The target is the Panacea domain-containing protein annotated as antitoxin SocA-like, and the sequence used may cover just one domain of it. Its site spans helices, loops and strands, and offers several aromatic side chains as well as exposed backbone groups. The binder is a 72-residue minibinder with two helices joined by a loop.

Target sequence: MNNKDMIKLERPYNAMDVANHVVQYFIDTNHKIPNLLLLKILYYLQADSLRQLGTPLFNGKIEKWGYGPVEPEVYSYFKSYGAAPIDSTAQYVEIGNDGSWHLINPINRQLQSQDVSVINKLANEIYNKYGDKPFQLVSKTHKEPMWSKDESKIRSGAMHIPYDNEEIREYFSNQGNWPWEN

Starting binder: MTLKELSKLIKEIAKENWKKTKKVEDMYDKLMILGIPIDSKEEFEKESEEAYNINKYFIKLVKEYEKLEKEQ

All structures and effects on binding described here are computational judgments drawn from predicted complexes, and none is measured. Each step alters the template, meaning the best design so far, and is compared with it. At the start, both binder helices gather around target W101, helix 2 also covers target V93 and L103, and helix 1 reaches target Y67, Y75 and G82.

Step 1 makes the substitution Y65F in helix 2, which is computed to be unfavorable. Binder Y65 rests against target S100 and W101, whereas the variant cannot be placed reliably on the target. Phenylalanine keeps the ring and lacks only the hydroxyl, suggesting that this polar tip matters, although no hydrogen bond is assigned to it.

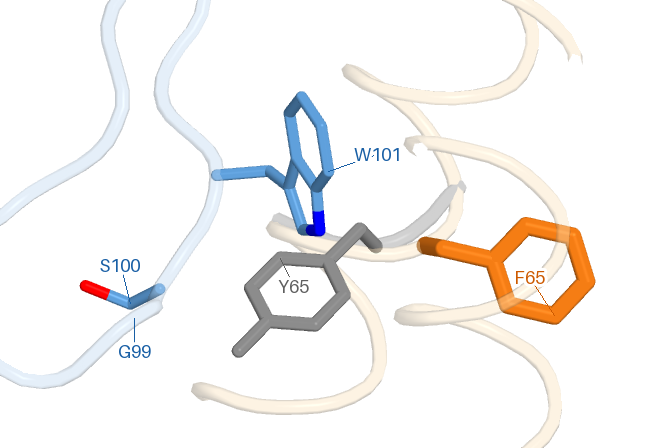
Y65F, overlaid on the template pose near target G99, S100 and W101, with the old side chain gray, the new one orange and target residues blue. Here and below, any dashes link polar atoms that lie close in one sampled model; the text goes by what most predictions agree on, which may be fewer bonds.

Step 2 introduces E49I in helix 2, and it is expected to help greatly. Neither glutamate nor isoleucine makes a lasting contact with the target, but neighboring binder S48 now meets target G82. Removing a charge may change how this part of the helix settles, though the contacts do not explain so large a gain. E49I enters the template.

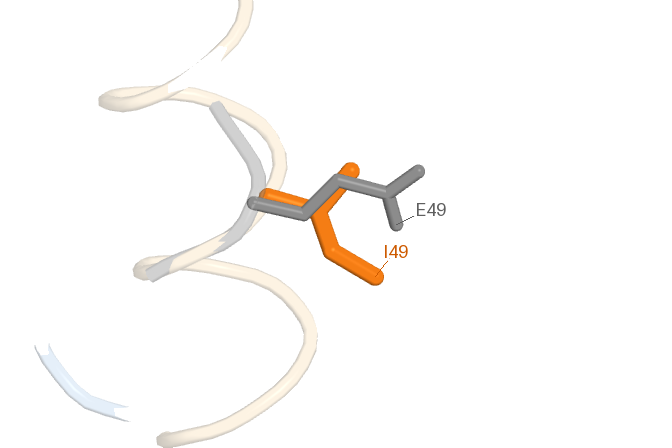
E49I, with the earlier binder overlaid on the new pose and no target residue near enough to draw.

Step 3 combines I10L in helix 1 with Y65F, and the pair is computed to be strongly unfavorable. In the template, binder I10 and Y65 both lean on target W101; the variant has no dependable placement. Step 1 makes Y65F the likelier cause, but this pairing cannot separate the two.

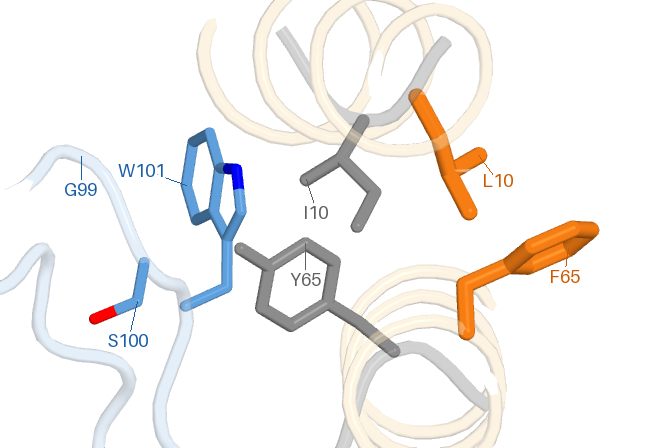
I10L and Y65F, overlaid on the template pose beside target G99, S100 and W101.

In step 4, V62F and Y65S together are expected to hurt severely. Binder V62 nestles among target V93, W101, H102 and L103, with binder Y65 one helical turn away, and after the change the model finds no convincing arrangement. Phenylalanine may crowd a space suited to valine, while serine removes the ring beside target W101. Either could be responsible.

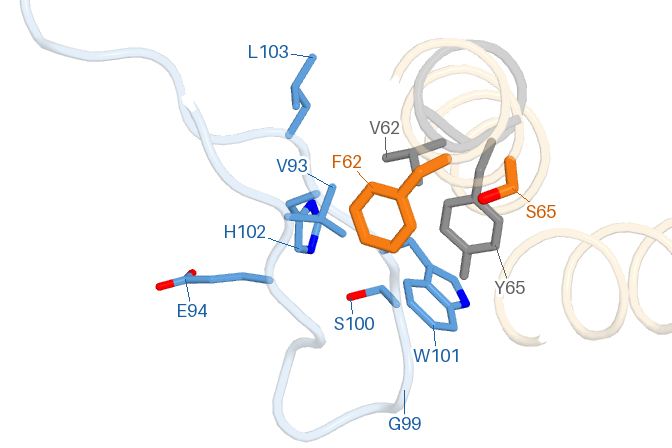
V62F and Y65S, overlaid on the template pose among target V93, S100, W101, H102 and L103.

Step 5 tests Y52K in helix 2, which is computed to be strongly unfavorable. The tyrosine lies against target Y81, A84 and D87 and hydrogen bonds to D87. Lysine still touches Y81 and A84, forms a salt bridge with D87 and bonds to the backbone of target P85, while binder S48 gains target A84. However, binder S7, I10 and K11 all lose target W101, a distant loss that may outweigh the attractive local chemistry.

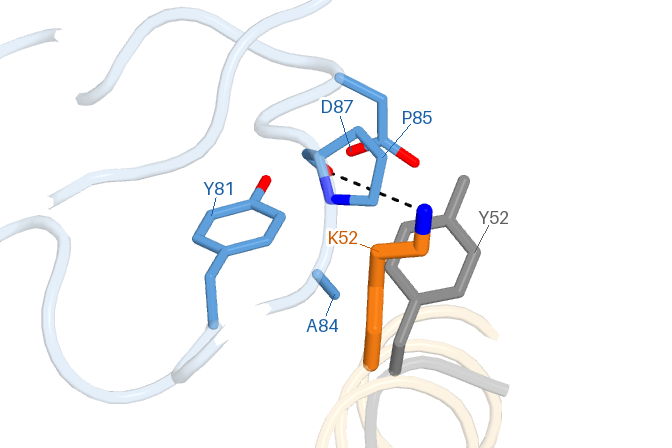
Y52K beside target Y81, A84, P85 and D87.

Step 6 applies Y65F alone to the template carrying E49I, where it is expected to hurt greatly. The tyrosine's contacts with target S100 and W101 again give way to an uncertain placement. Losing the hydroxyl is thus enough to produce a setback like that of step 3.

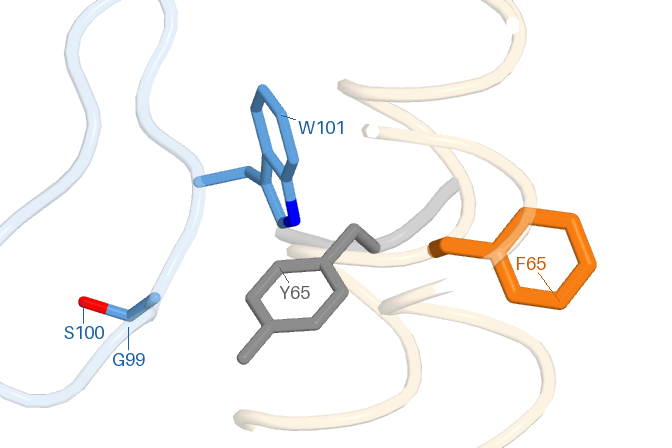
Y65F, overlaid on the template pose next to target G99, S100 and W101.

Step 7 pairs G35Y in the loop with F44W in helix 2, and the result is computed to be highly unfavorable. Binder G35 grazes target G66, Y67 and R155, and binder F44 covers target G82 and A83. Neither larger replacement holds a stable contact. Binder M32 also loses its backbone hydrogen bonds to target G66 and Y67, and binder Y28 leaves target G82, as though added bulk pries this region apart.

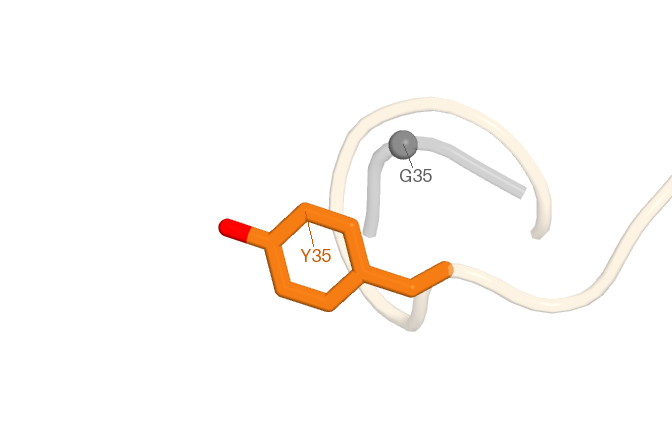
G35Y, with the earlier binder overlaid on the new pose and no target residue within drawing range.

Step 8 brings I36P in the loop and E69K in helix 2, which together are expected to help. Proline keeps the backbone hydrogen bond that isoleucine makes to target Y67 and also sits against that residue. Position 69 remains peripheral, brushing target D98 and S100 instead of S100 and H102. Elsewhere, the binder G35 backbone bonds to target R155, and binder K56 reaches target D87. Proline may stiffen the loop, and lysine may suit the acidic D98, but their contributions are not separated. Both join E49I in the template.

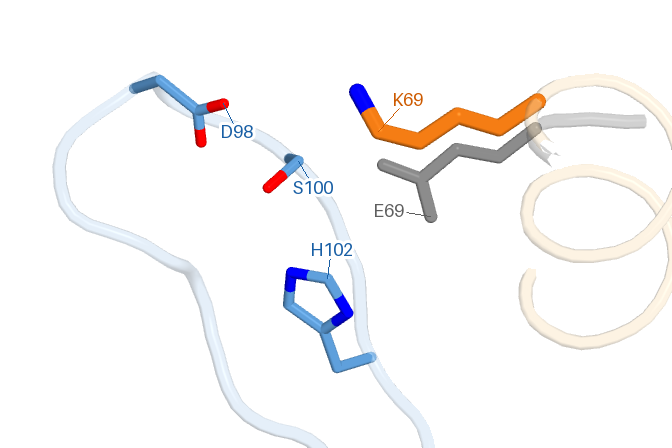
E69K near target D98, S100 and H102.

Step 9, Y28F with F44Y, is computed to be unfavorable. Binder F28 retains the ring contacts with target N35, Y75, K79 and G82 but lacks the hydrogen bond to the backbone of target L36. Binder Y44 stays on target G82 and A83 and adds a bond to the A83 backbone, while binder K56 slips off target D87. The new bond apparently fails to repay the losses.

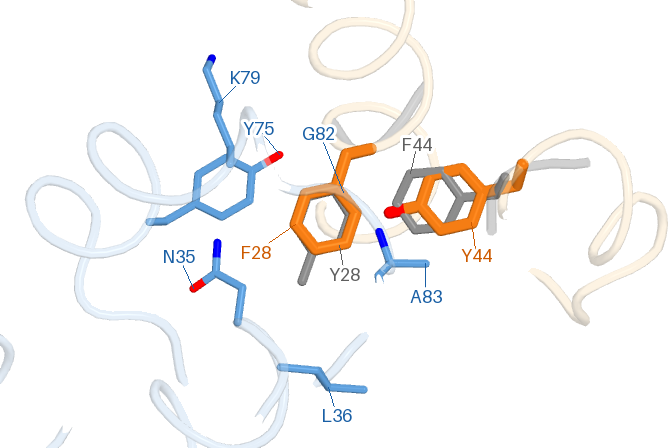
Y28F and F44Y with target N35, L36, Y75, K79, G82 and A83.

In step 10, D29W and S48Y are expected to hurt badly. Binder D29, in helix 1, hydrogen bonds to target Y75 and forms a salt bridge with target K79. Binder S48 fits against target G82 and A83, bonding to the A83 backbone. The variant yields no trustworthy complex, plausibly because the charge pair disappears and large rings replace small, closely fitted groups.

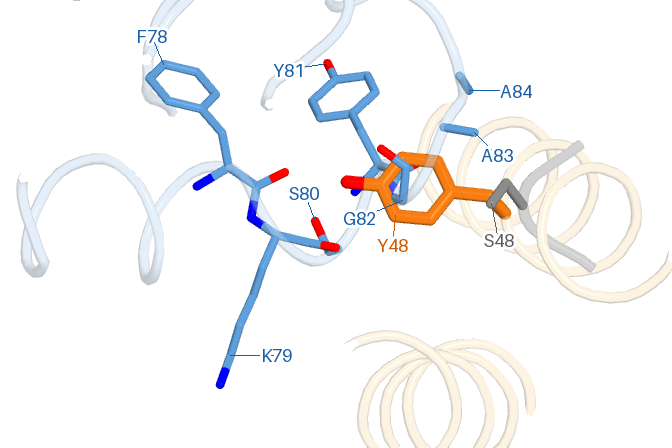
S48Y, overlaid on the template pose along target F78 through A84.

Step 11 returns to Y52K on the current template, and it is computed to be roughly neutral. Lysine preserves the tyrosine's contacts with target Y81, A84 and D87, trades the D87 hydrogen bond for a salt bridge and bonds to the target P85 backbone. Binder K56 loses its packing against D87. Unlike in step 5, helix 1 keeps hold of target W101, which suggests that the cost of this substitution depends on the surrounding design. The template retains Y52.

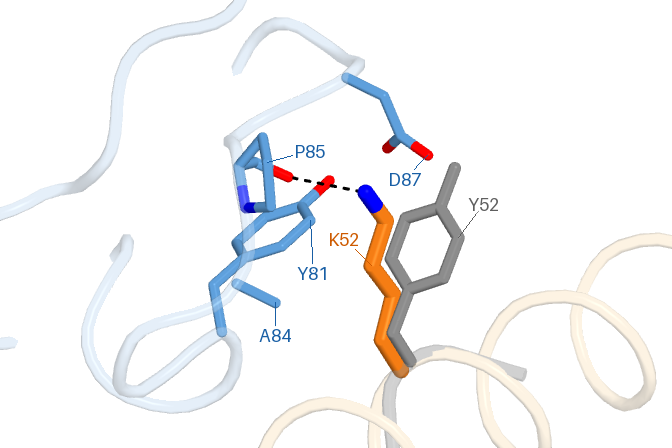
Y52K among target Y81, A84, P85 and D87.

Step 12 makes S48L and I59M in helix 2, a combination computed to be strongly unfavorable. Binder S48 adjoins target G82 and A83, and binder I59 touches target L103, but the variant's position is unresolved. Leucine cannot supply serine's side-chain hydrogen bond. As in step 10, crowding at position 48 is plausible, though a second substitution clouds both cases.

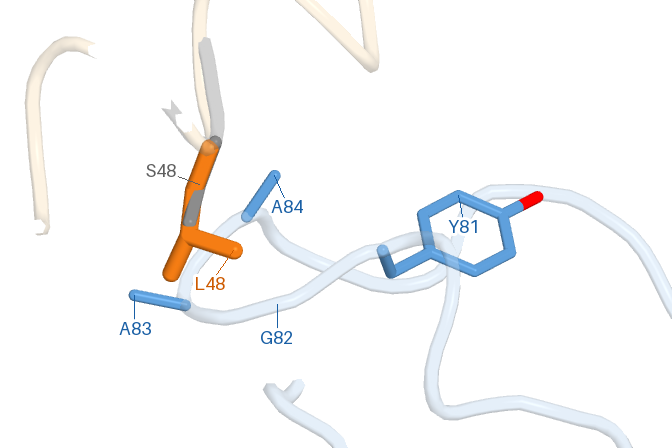
S48L, overlaid on the template pose by target Y81, G82, A83 and A84.

Step 13 couples T21S in helix 1 with G35Q, and these are expected to hurt greatly. Serine only skims target S80, which threonine contacts more fully. Glutamine reaches target Y67 and hydrogen bonds to target R155, replacing glycine's backbone bond. Yet binder I33 loses target W65 and its backbone bond to target G66, and binder P36 loses its bond to target Y67. A side chain at position 35 may distort the loop, which would also fit step 7.

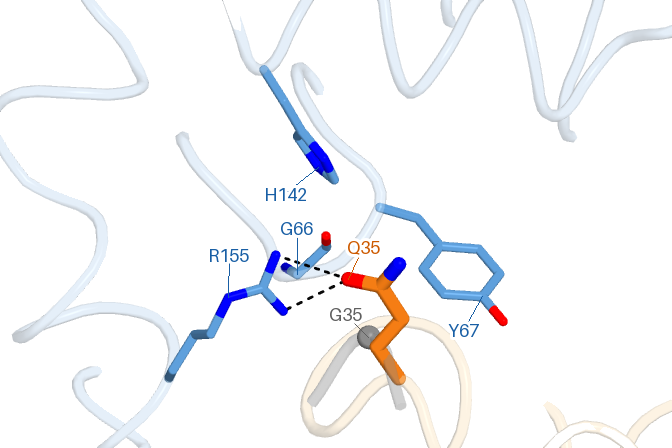
G35Q with target G66, Y67, H142 and R155.

In step 14, M32F near the end of helix 1 is computed to be highly unfavorable. Methionine lies among target L36, W65, Y67 and Y75. Phenylalanine keeps these neighbors and the backbone bonds to target G66 and Y67, and also reaches target L39 and V70. Binder L34 gains a backbone bond to target R155, while binder P36 no longer presses against Y67. These contacts do not readily explain the penalty; the pocket may prefer a flexible chain to a rigid ring.

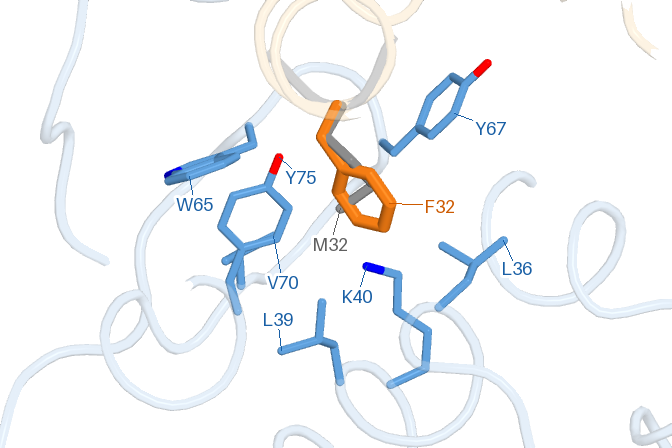
M32F surrounded by target L36, L39, W65, Y67, V70 and Y75.

Step 15 tests I10L alone, which is expected to make little difference. Leucine meets target W101 as isoleucine does. Binder A14 gains contact with W101 and binder K69 with target S100, while binder K56 loses packing against target D87. Either aliphatic side chain appears to serve, further implicating Y65F in step 3. The template keeps I10.

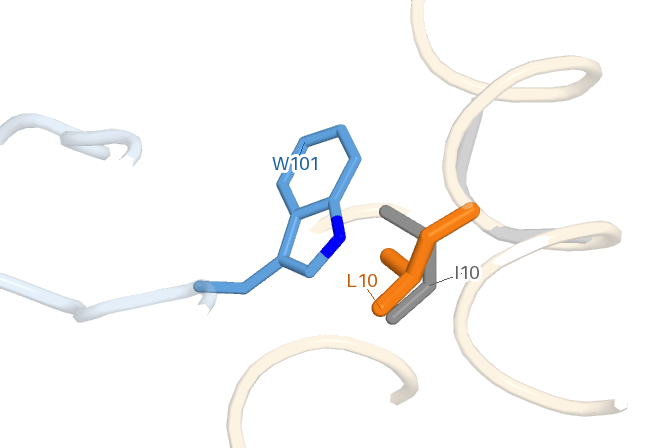
I10L against target W101.

Step 16 introduces Y28R and M32V, which are computed to be strongly unfavorable. Binder Y28 and M32 lie one turn apart and share target Y75, with Y28 also bonding to the target L36 backbone. No reliable binding mode remains after the change. Arginine may be repelled by target K79, and valine may underfill the methionine pocket, but neither effect is isolated.

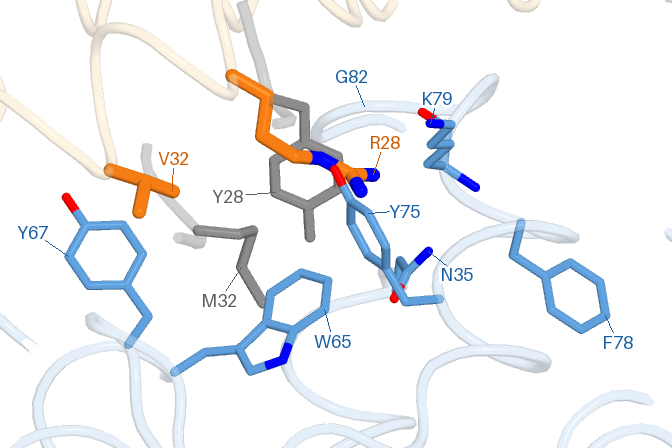
Y28R and M32V, overlaid on the template pose near target N35, W65, Y67, Y75, K79 and G82.

In step 17, I59V is computed to leave binding about unchanged. Valine, one carbon smaller, still touches target L103, and binder L34 gains a backbone hydrogen bond to target R155. The extra carbon seems dispensable, but the substitution is not carried forward.

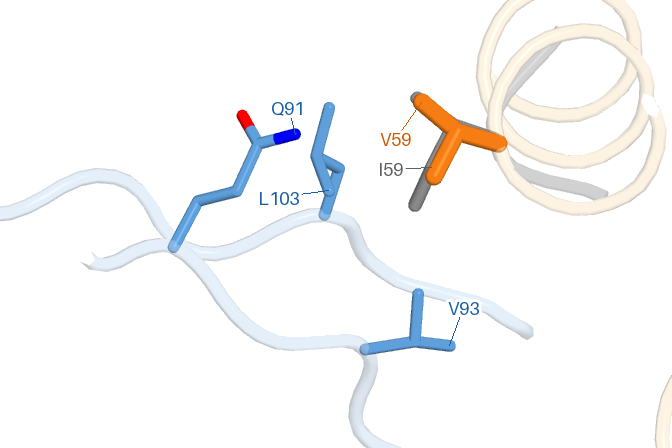
I59V beside target Q91, V93 and L103.

Step 18 makes S7T in helix 1, which is expected neither to help nor to hurt appreciably. Serine hydrogen bonds to target W101, whereas threonine only brushes it. Binder A14 gains contact with W101 as binder K11 loses it, and binder E66 loses its packing against target L103. The serine bond appears either minor or offset by this rearrangement, and the template keeps S7.

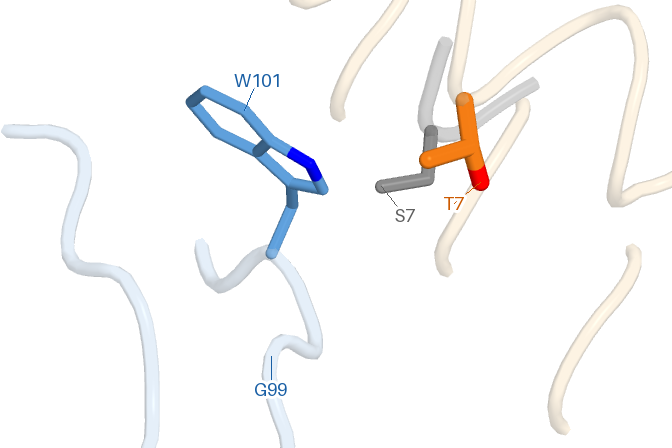
S7T near target G99 and W101.

The best design overall carries I36P, E49I and E69K. It is predicted to bind far better than the starting binder, and its interface is modelled with confidence.

Final binder: MTLKELSKLIKEIAKENWKKTKKVEDMYDKLMILGPPIDSKEEFEKESIEAYNINKYFIKLVKEYEKLKKEQ

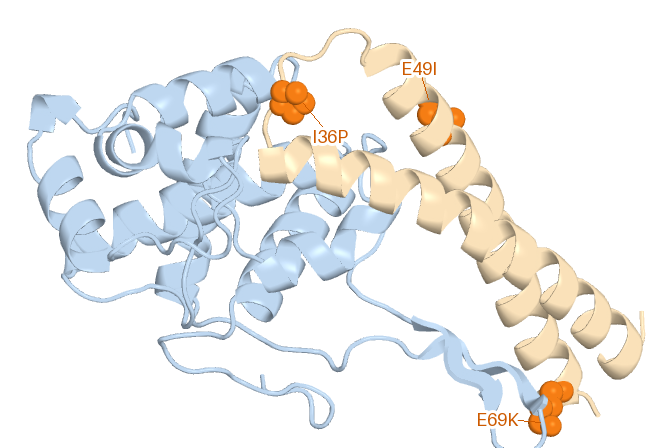
The final complex, with the target pale blue, the binder pale orange and the side chains changed by I36P, E49I and E69K as orange spheres.

The predictions favor a binder that holds three parts of this target together. Around target V93, W101 and L103, they favor hydrophobic side chains at binder I10, F58, I59 and V62, and tyrosine at position 65, where even phenylalanine is unfavorable. Conservative substitutions at binder positions 7, 10 and 59 are tolerated. Around target W65, Y67, Y75 and K79, they favor the ring and hydroxyl of binder Y28, an acidic D29 and a flexible M32, followed by I33, G35 and P36, whose backbones hydrogen bond to the target. Along target Y81 to D87, they favor an aromatic binder F44, a small polar S48, and Y52 and K56 as partners for D87, with tyrosine more dependable than lysine at position 52.

Away from the close contacts, isoleucine is preferred to glutamate at binder position 49, while K69 is supported only jointly with P36. The clearest substitutions to avoid are Y65F and M32F. Added bulk at binder positions 29, 35, 44, 48 and 62 is also disfavored, although that evidence comes only from paired substitutions.